A cysteine in a loop of the bacterial peptidase M15A, set between a proline and a second cysteine, was the most distinctive residue of the site. A helix bearing two histidines lay nearby. The binder was a nanobody of 122 residues. Every structure and binding effect described here came from computation, and none was measured.

Target sequence: MKYFELHEFRCPCCGRADMQSPFLTQLDQAREWAGVAFHINSGFRCAHHNRAVGGKPGSSHTLGLAVDLKAIESGSRFHMIRGLLQAGFKRIGVDVKRGFLHVDADASKPQQVMWGY

Starting nanobody: QVQLAESGGGLVQAGGSLRLSCAASGRTDGLYSMGWFRQAPGKERDFVAGIFIKEEVTYYADSVKGRFTITRDNYKNTLYLQMDSLKPEDTAVYYCKGLLFDRSTGRVLEVWGQGTLVTVSS

Predicted complex (target, then binder):
């Protein structure tokens, strides 16, 4: 990876970072296109950690297919979303109030969607 | 803020036992998990054992399963690690870690203790 180290994606409870390699490659491309730093708020989640932080069963985080990115500043958030779309991500959640973006490459879920929280 | 203080480290013979303690003090609102990590000389910090506080679910690294037992005293907010059948490769600085979840922000705060040295001699 050009912009990330695997450690940045670790589950904080157990240290596992079982991320899918194609997802990481795509995220690296998105970072390149965005031209702004991506700070990983959440990457891989083991099942119990996922539940503890309010994640649903089947969360893409438990499959190594998702990240939550810090996105507090509006201009940076715009460029991050542009970069994610340019890299071909088809699923983006936006939480302006809490200041993060969720992005995943989970092909089992609805595609070409963006949602709020 | 929350503070974690480890104790109970020391020198022990291979095959022996040690019990580590980690006292959590200060504002513990949102504390949902506690665990132990260890760092051997020249190595990265590795997971040892953890507990989810509300569910009382424990989990262990494969290298310590069956030898180490994690428990917690809810009244004292103290985490324990009972280490039995110790091996020289268990020699490390052991760190206590706490995880707090802020529901209003959706953020996880990671808190670390200062560490306690465990040396297992052959």
């Amino acid at each position: 990876m050009k912009y990330f180290e695997l450690h940045e994606f670790r589950c904080p409870c157990c240290g596992r970072a079982d991320m899918q390699s194609p997802f990481l490659t795509q995220l690296d491309q998105a970072r390149e296109w965005a031209g702004v730093a991506f700070h990983i708020n959440s990457g891989f989640r083991c099942a119990h950690h996922n539940r503890a932080v309010g994640g649903k069963p089947g969360s893409s985080h438990t499959l190594g297919l998702a990240v939550d990115l810090k996105a507090i500043e509006s201009g940076s958030r715009f460029h991050m979303i542009r970069g994610l779309l340019q890299a071909g991500f088809k699923r983006i959640g936006v939480d302006v109030k809490r200041g993060f973006l969720h992005v995943d490459a989970d092909a089992s879920k609805p595609q070409q969607v963006m949602w709020g929280y | 803020q929350v503070q974690l203080a480890e104790s109970g480290g020391g020198l022990v013979q291979a095959g022996g036992s040690l019990r580590l303690s980690c006292a959590a003090s200060g504002r513990t609102d949102g504390l949902y998990s506690m665990g132990w990590f260890r760092q051997a000389p020249g190595k990265e910090r590795d997971f040892v054992a953890g507990i989810f506080i509300k569910e009382e679910v424990t989990y262990y690294a494969d290298s310590v399963k069956g030898r180490f037992t994690i428990t917690r005293d809810n009244y004292k907010n103290t985490l324990y690690l009972q280490m039995d059948s110790l091996k020289p490769e268990d020699t490390a600085v052991y760190y206590c870690k706490g995880l707090l979840f802020d529901r209003s922000t959706g953020r996880v705060l990671e808190v670390w203790g200062q560490g306690t040295l465990v040396t297992v001699s052959s």

Residues were numbered sequentially along each chain, without an antibody numbering scheme. All mutations were in the nanobody, and each variant was built on and compared with the current lead, initially the starting design.

## Variant 1

Glu55Asp and Tyr59Phe altered CDR2. Glu55 had no consistent partner, while Tyr59 lay against target Cys13 and Cys14 and hydrogen-bonded to the Cys13 backbone. The variant was a poorer predicted binder. Asp55 grazed target His48 and Arg51, and Phe59 kept the packing but lost the hydrogen bond, a plausible cost of removing the hydroxyl.

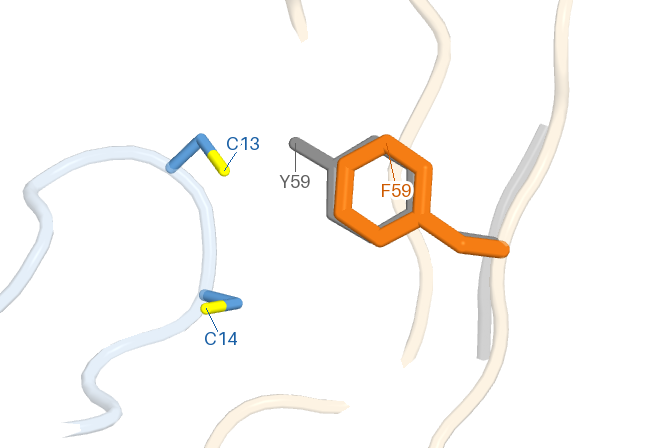
Tyr59Phe beside target Cys13 and Cys14, with the old side chain gray, the new one orange and target residues blue. Only one of the repeated predictions is pictured each time, with dashes for its possible hydrogen bonds; the discussion ignores those that don't recur across predictions.

## Variant 2

Ser33Tyr in CDR1 was paired with Glu55Asp. Ser33 had only brushed target Cys13, and Glu55 had no regular contact. The modelled interaction got much weaker. No reliable binding position emerged, leaving no contacts to explain the loss or assign it to either mutation.

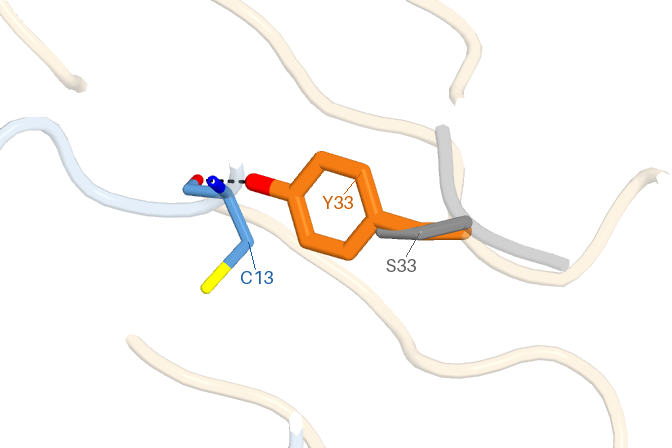
Ser33Tyr beside target Cys13.

## Variant 3

Tyr59Leu removed the ring bonded to target Cys13. In CDR3, Gly106Arg and Val108Met replaced residues that grazed the target, the first at Arg98 and the second at Pro12, His49 and Val53. Together they were predicted to destabilize the complex greatly, and its geometry became uncertain. An arginine beside target Arg98 may have added charge repulsion.

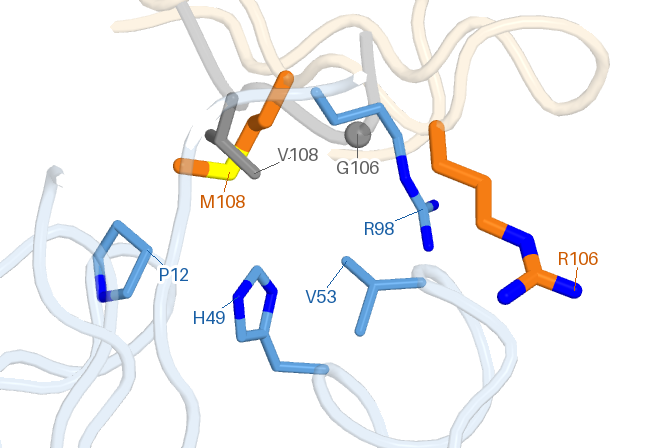
Gly106Arg and Val108Met with target Pro12, His49, Val53 and Arg98.

## Variant 4

Tyr59Phe, at the target's cysteine pair, was combined with Leu99Phe in CDR3, where leucine rested on target Pro12 and Cys13. This was a far poorer predicted binder, with no dependable placement. Since Tyr59Phe had left the complex intact in variant 1, suspicion fell on the larger ring at 99.

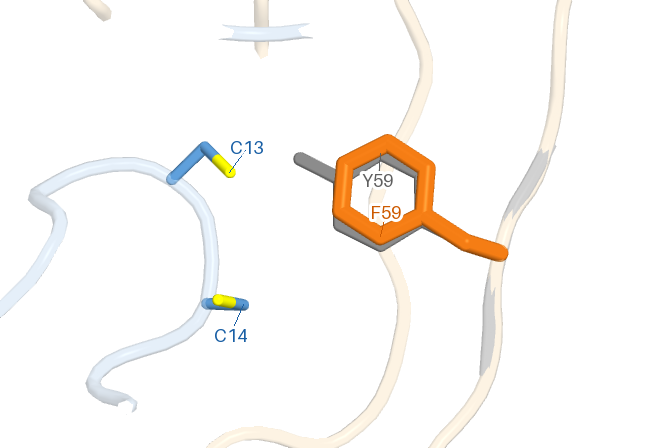
Tyr59Phe near target Cys13 and Cys14, overlaid on the earlier design's pose.

## Variant 5

Ser33Tyr, Tyr59Phe and Gly106Ala came together. Ser33 had skimmed target Cys13, Tyr59 had bonded to its backbone, and Gly106 had skimmed target Arg98. The modelled interaction got stronger, and all three mutations entered the current lead.

Tyr33 now lay against Cys13 and hydrogen-bonded to its backbone, while Phe59 hardly reached it. Ala106 met target Arg98 and Phe100. Binder Tyr32 gained contact with target Val53, and binder Arg103 lost its backbone hydrogen bond to Arg98. Tyr33 seemed to have taken over the role of Tyr59, which could explain why both aromatic mutations fared better together than they had apart. The alanine may also have contributed.

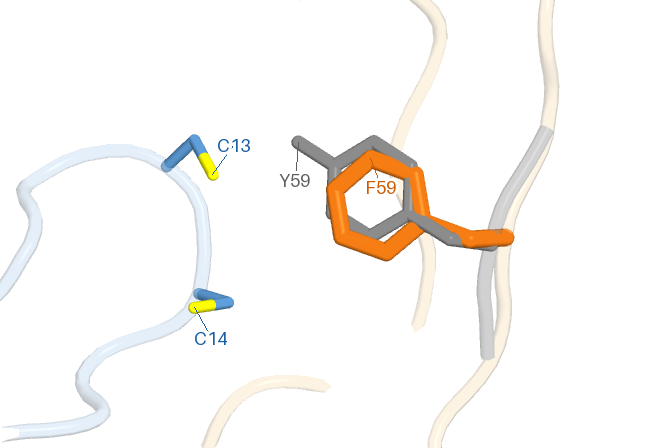
Tyr59Phe with target Cys13 and Cys14.

## Variant 6

Leu99Phe, Ser104Asp and Arg107Met all changed CDR3. Leu99 had covered target Pro12 and Cys13, Ser104 had brushed target Arg98, and Arg107 had leaned on target Asn41, near the like charge of target Lys70. The set was predicted to destabilize the complex severely. No trustworthy arrangement remained, as with the previous Phe99 variant, again suggesting limited room at 99.

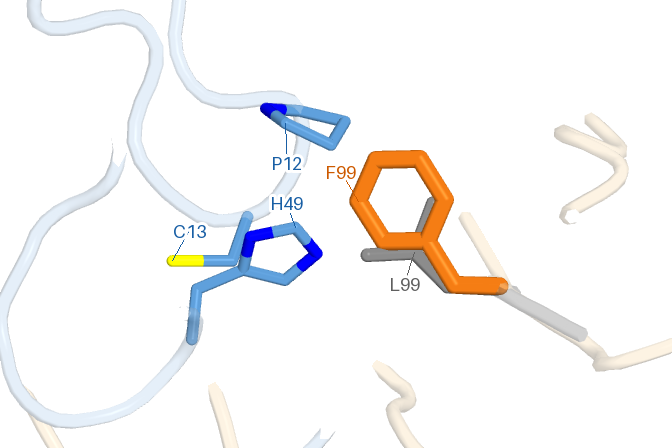
Leu99Phe near target Pro12, Cys13 and His49, overlaid on the earlier design's pose.

## Variant 7

Phe52Ser and Lys97Trp were next. Phe52 in CDR2 had spanned target Cys13, His48, His49 and Ala52. Lys97 in CDR3 had hydrogen-bonded to the backbone of target Pro12, close to positively charged target Arg10. A much poorer predicted binder resulted, and it could not be placed reliably. Serine probably left a gap between loop and helix, while tryptophan may have crowded the loop.

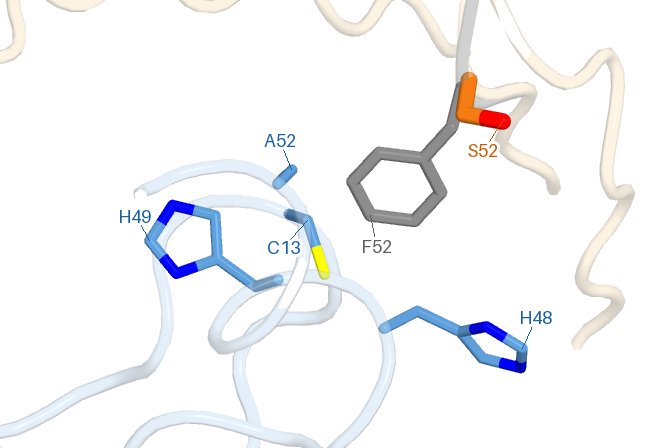
Phe52Ser with target Cys13, His48, His49 and Ala52, overlaid on the earlier design's pose.

## Variant 8

Phe52Tyr added a hydroxyl to the ring between target Cys13 and the helix, and Leu99Gln replaced the leucine on target Pro12 and Cys13. The modelled interaction weakened sharply, leaving no credible docking. Both mutations put polar groups into close-packed positions, where shedding water may have cost more than new bonds could repay.

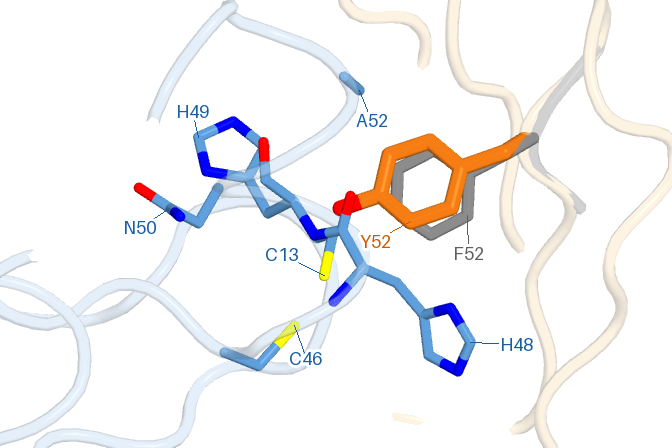
Phe52Tyr near target Cys13, His48, His49 and Ala52, overlaid on the earlier design's pose.

## Variant 9

Phe101Tyr and Arg107Gly changed CDR3 residues that touched target Val53 and Asn41, respectively. The pair was predicted to destabilize the complex. Tyr101 stayed on Val53, but Gly107 had no lasting contact. Binder Tyr32 also lost target Val53, and binder Ala106 lost target Phe100. Glycine may have made CDR3 too flexible.

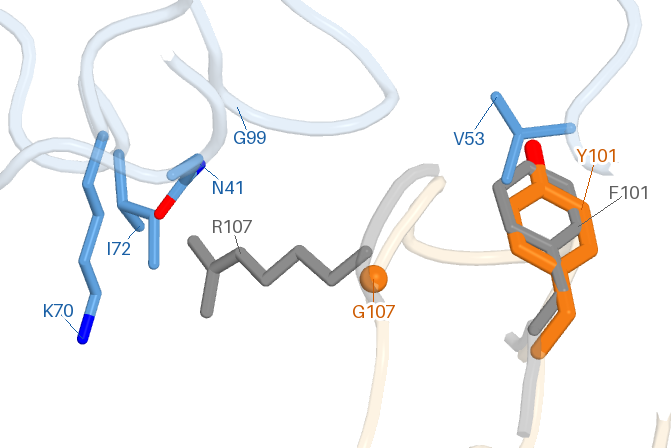
Phe101Tyr and Arg107Gly with target Asn41, Val53 and Lys70.

## Variant 10

Arg103Gln replaced a residue in marginal contact with target Arg98, and Ala106Val enlarged the one against target Arg98 and Phe100. The modelled interaction got weaker. Both new residues kept the same partners, so the contacts did not explain the decline.

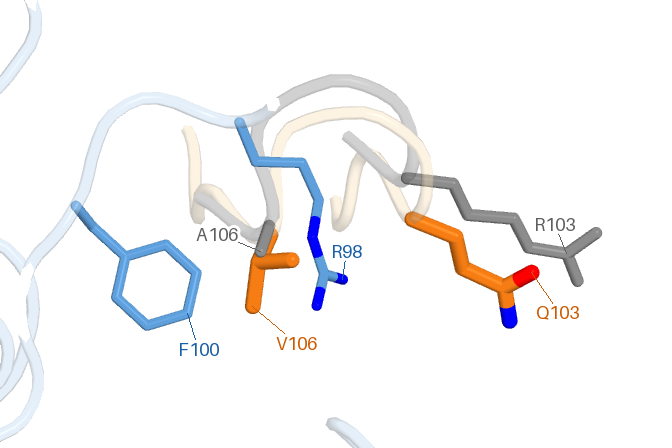
Ala106Val and Arg103Gln with target Arg98 and Phe100.

## Variant 11

Asp29Ser in CDR1 accompanied Arg107Ile. Asp29 had no steady partner, while Arg107 lay on target Asn41 near target Lys70. The variant was a better predicted binder and became the current lead. Ser29 remained uninvolved, and Ile107 only brushed Asn41. Relief of charge repulsion may have helped, but the glycine and methionine variants had also removed that charge. A branched side chain might additionally have steadied CDR3, though the effect of Ser29 could not be separated.

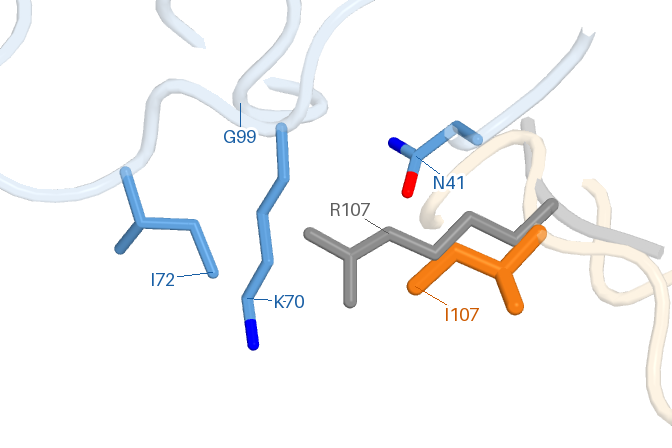
Arg107Ile near target Asn41 and Lys70.

## Variant 12

Lys97Tyr, Ser104Gln and Thr105Trp added bulk to CDR3. Binder Lys97 had bonded to the target Pro12 backbone. Ser104 had grazed the target's own Lys97 and Arg98, and Thr105 target Arg98 and Phe100. Predicted binding became far poorer, with no well-defined complex. Crowding was plausible, and this was another poor result involving a ring at 97.

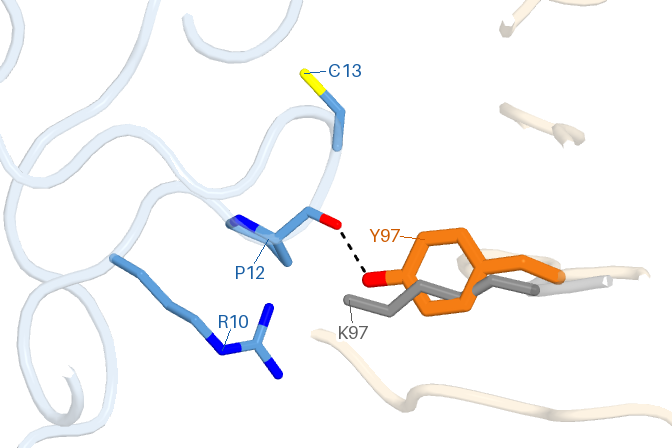
Lys97Tyr with target Arg10, Pro12 and Cys13.

## Variant 13

Lys97Glu, Arg103Ile and Glu110Tyr altered three charges. Lys97 had sat by target Arg10 and Pro12, and Arg103 had brushed target Arg98. Glu110 had formed a salt bridge with Arg10 and rested on Pro12. The combination was predicted to destabilize the complex strongly, and the nanobody found no settled position. The likely cost was the salt bridge, which an acid at 97 apparently did not replace.

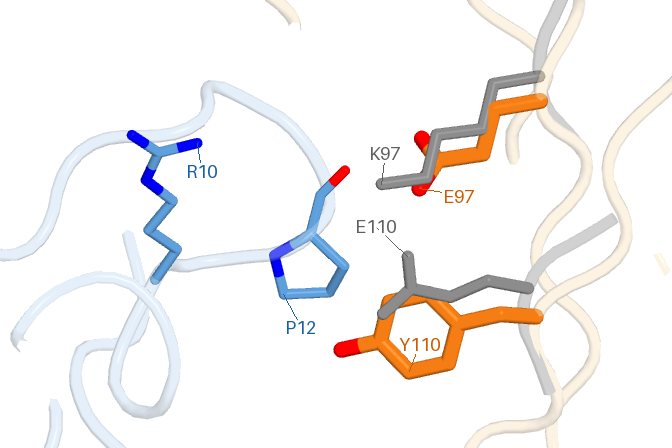
Glu110Tyr and Lys97Glu with target Arg10 and Pro12.

## Variant 14

Lys97Leu was combined with Phe101Tyr. Lys97 had bonded to the target Pro12 backbone beside target Arg10, and Phe101 had rested on target Val53. These mutations were predicted to stabilize the complex, and both joined the current lead. Leu97 lightly touched Pro12, while Tyr101 stayed on Val53. Removing the repulsion with Arg10, without adding a ring or an acid, probably outweighed the lost hydrogen bond, although neither mutation was tested alone.

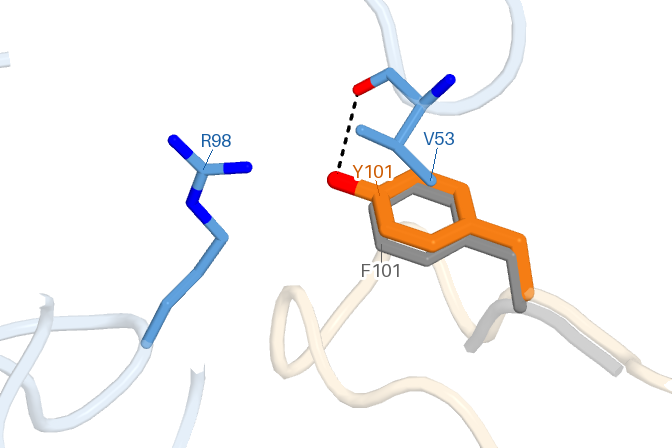
Phe101Tyr with target Val53 and Arg98.

## Variant 15

This variant carried Tyr33Trp, Phe59Tyr and Val108Ile. Tyr33 had bonded to target Cys13, Phe59 by now rested on target His48, and Val108 skimmed target Pro12, His49 and Val53. The modelled interaction got much weaker.

The nanobody shifted. Trp33 kept the Cys13 bond and reached Pro12, Tyr59 met target Cys14 and bonded to His48, and Ile108 lay on Val53. In the framework, Phe37 traded Cys14 for Pro12, Glu44 reached target His7, and Asp46 formed a salt bridge with target Arg10. However, binder Phe52 lost target Ala52 and binder Leu99 lost Cys13. The larger side chains had probably displaced central packing that the new contacts could not make up for.

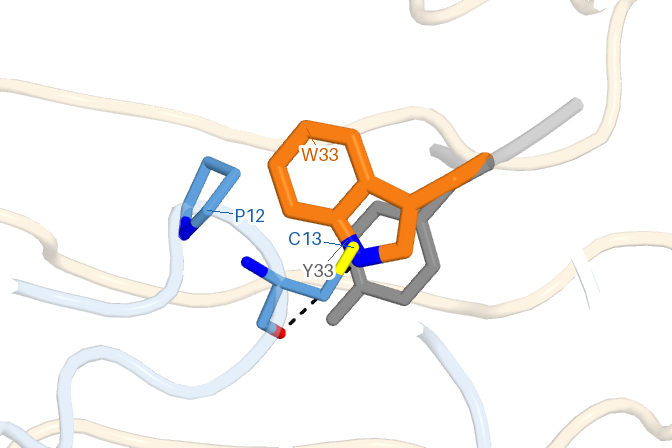
Tyr33Trp with target Pro12 and Cys13.

## Variant 16

Tyr32Leu and Glu110Asn were made together. Tyr32 had hydrogen-bonded to target His49 and lain against it and target Ala52, while Glu110 had paired with target Arg10 and touched target Pro12. The outcome was a far poorer predicted binder, without a convincing bound position. Leucine could not make the hydrogen bond, nor asparagine the salt bridge, and either loss may have been responsible.

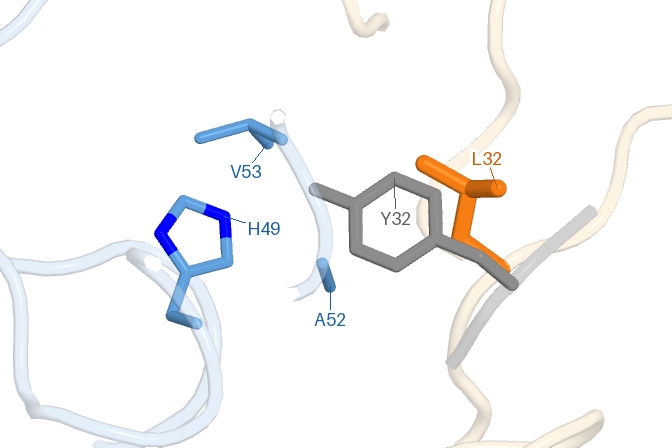
Tyr32Leu with target His49, Ala52 and Val53, overlaid on the earlier design's pose.

## What the target wanted

Variant 14 was the best design overall, a far better predicted binder than the start, with a confidently modelled interface. It carried Asp29Ser, Ser33Tyr, Tyr59Phe, Lys97Leu, Phe101Tyr, Gly106Ala and Arg107Ile.

Final nanobody: QVQLAESGGGLVQAGGSLRLSCAASGRTSGLYYMGWFRQAPGKERDFVAGIFIKEEVTFYADSVKGRFTITRDNYKNTLYLQMDSLKPEDTAVYYCLGLLYDRSTAIVLEVWGQGTLVTVSS

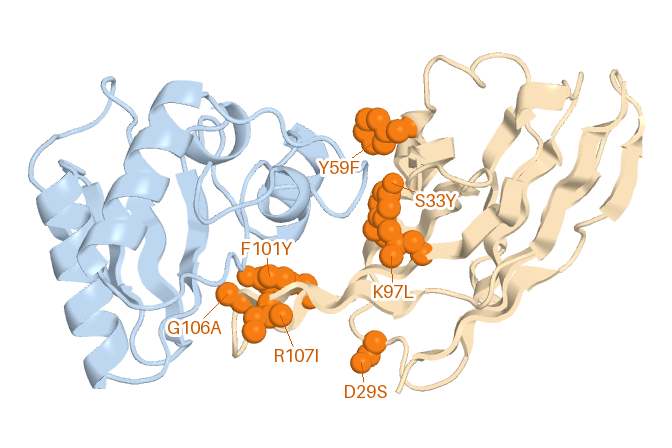
The final complex, with the target pale blue, the binder pale orange and side chains that differ from the start as orange spheres.

The predictions favored aromatic and nonpolar cover over the target's Pro12, Cys13 and Cys14, supplied by binder Tyr33, Phe37, Phe47, Phe52 and Leu99, with a tyrosine hydrogen-bonding to the Cys13 backbone. Along the target helix, they favored Tyr32 bonded to His49, Phe52 reaching across from the loop, Val57 and Phe59 on His48, and a ring at 101 on Val53. Binder Glu110 provided the acid for target Arg10, and a small alanine at 106 suited target Arg98 and Phe100. Leucine at 97 and isoleucine at 107, both uncharged and aliphatic, were favored near the target's positive charges.

The predictions disfavored variants with rings at 97 or 99, polar groups at 52 or 99, glycine at 107, extra bulk that shifted the nanobody, or loss of Tyr32 or Glu110. Because mutations always came in groups, these preferences remained inferences about combinations.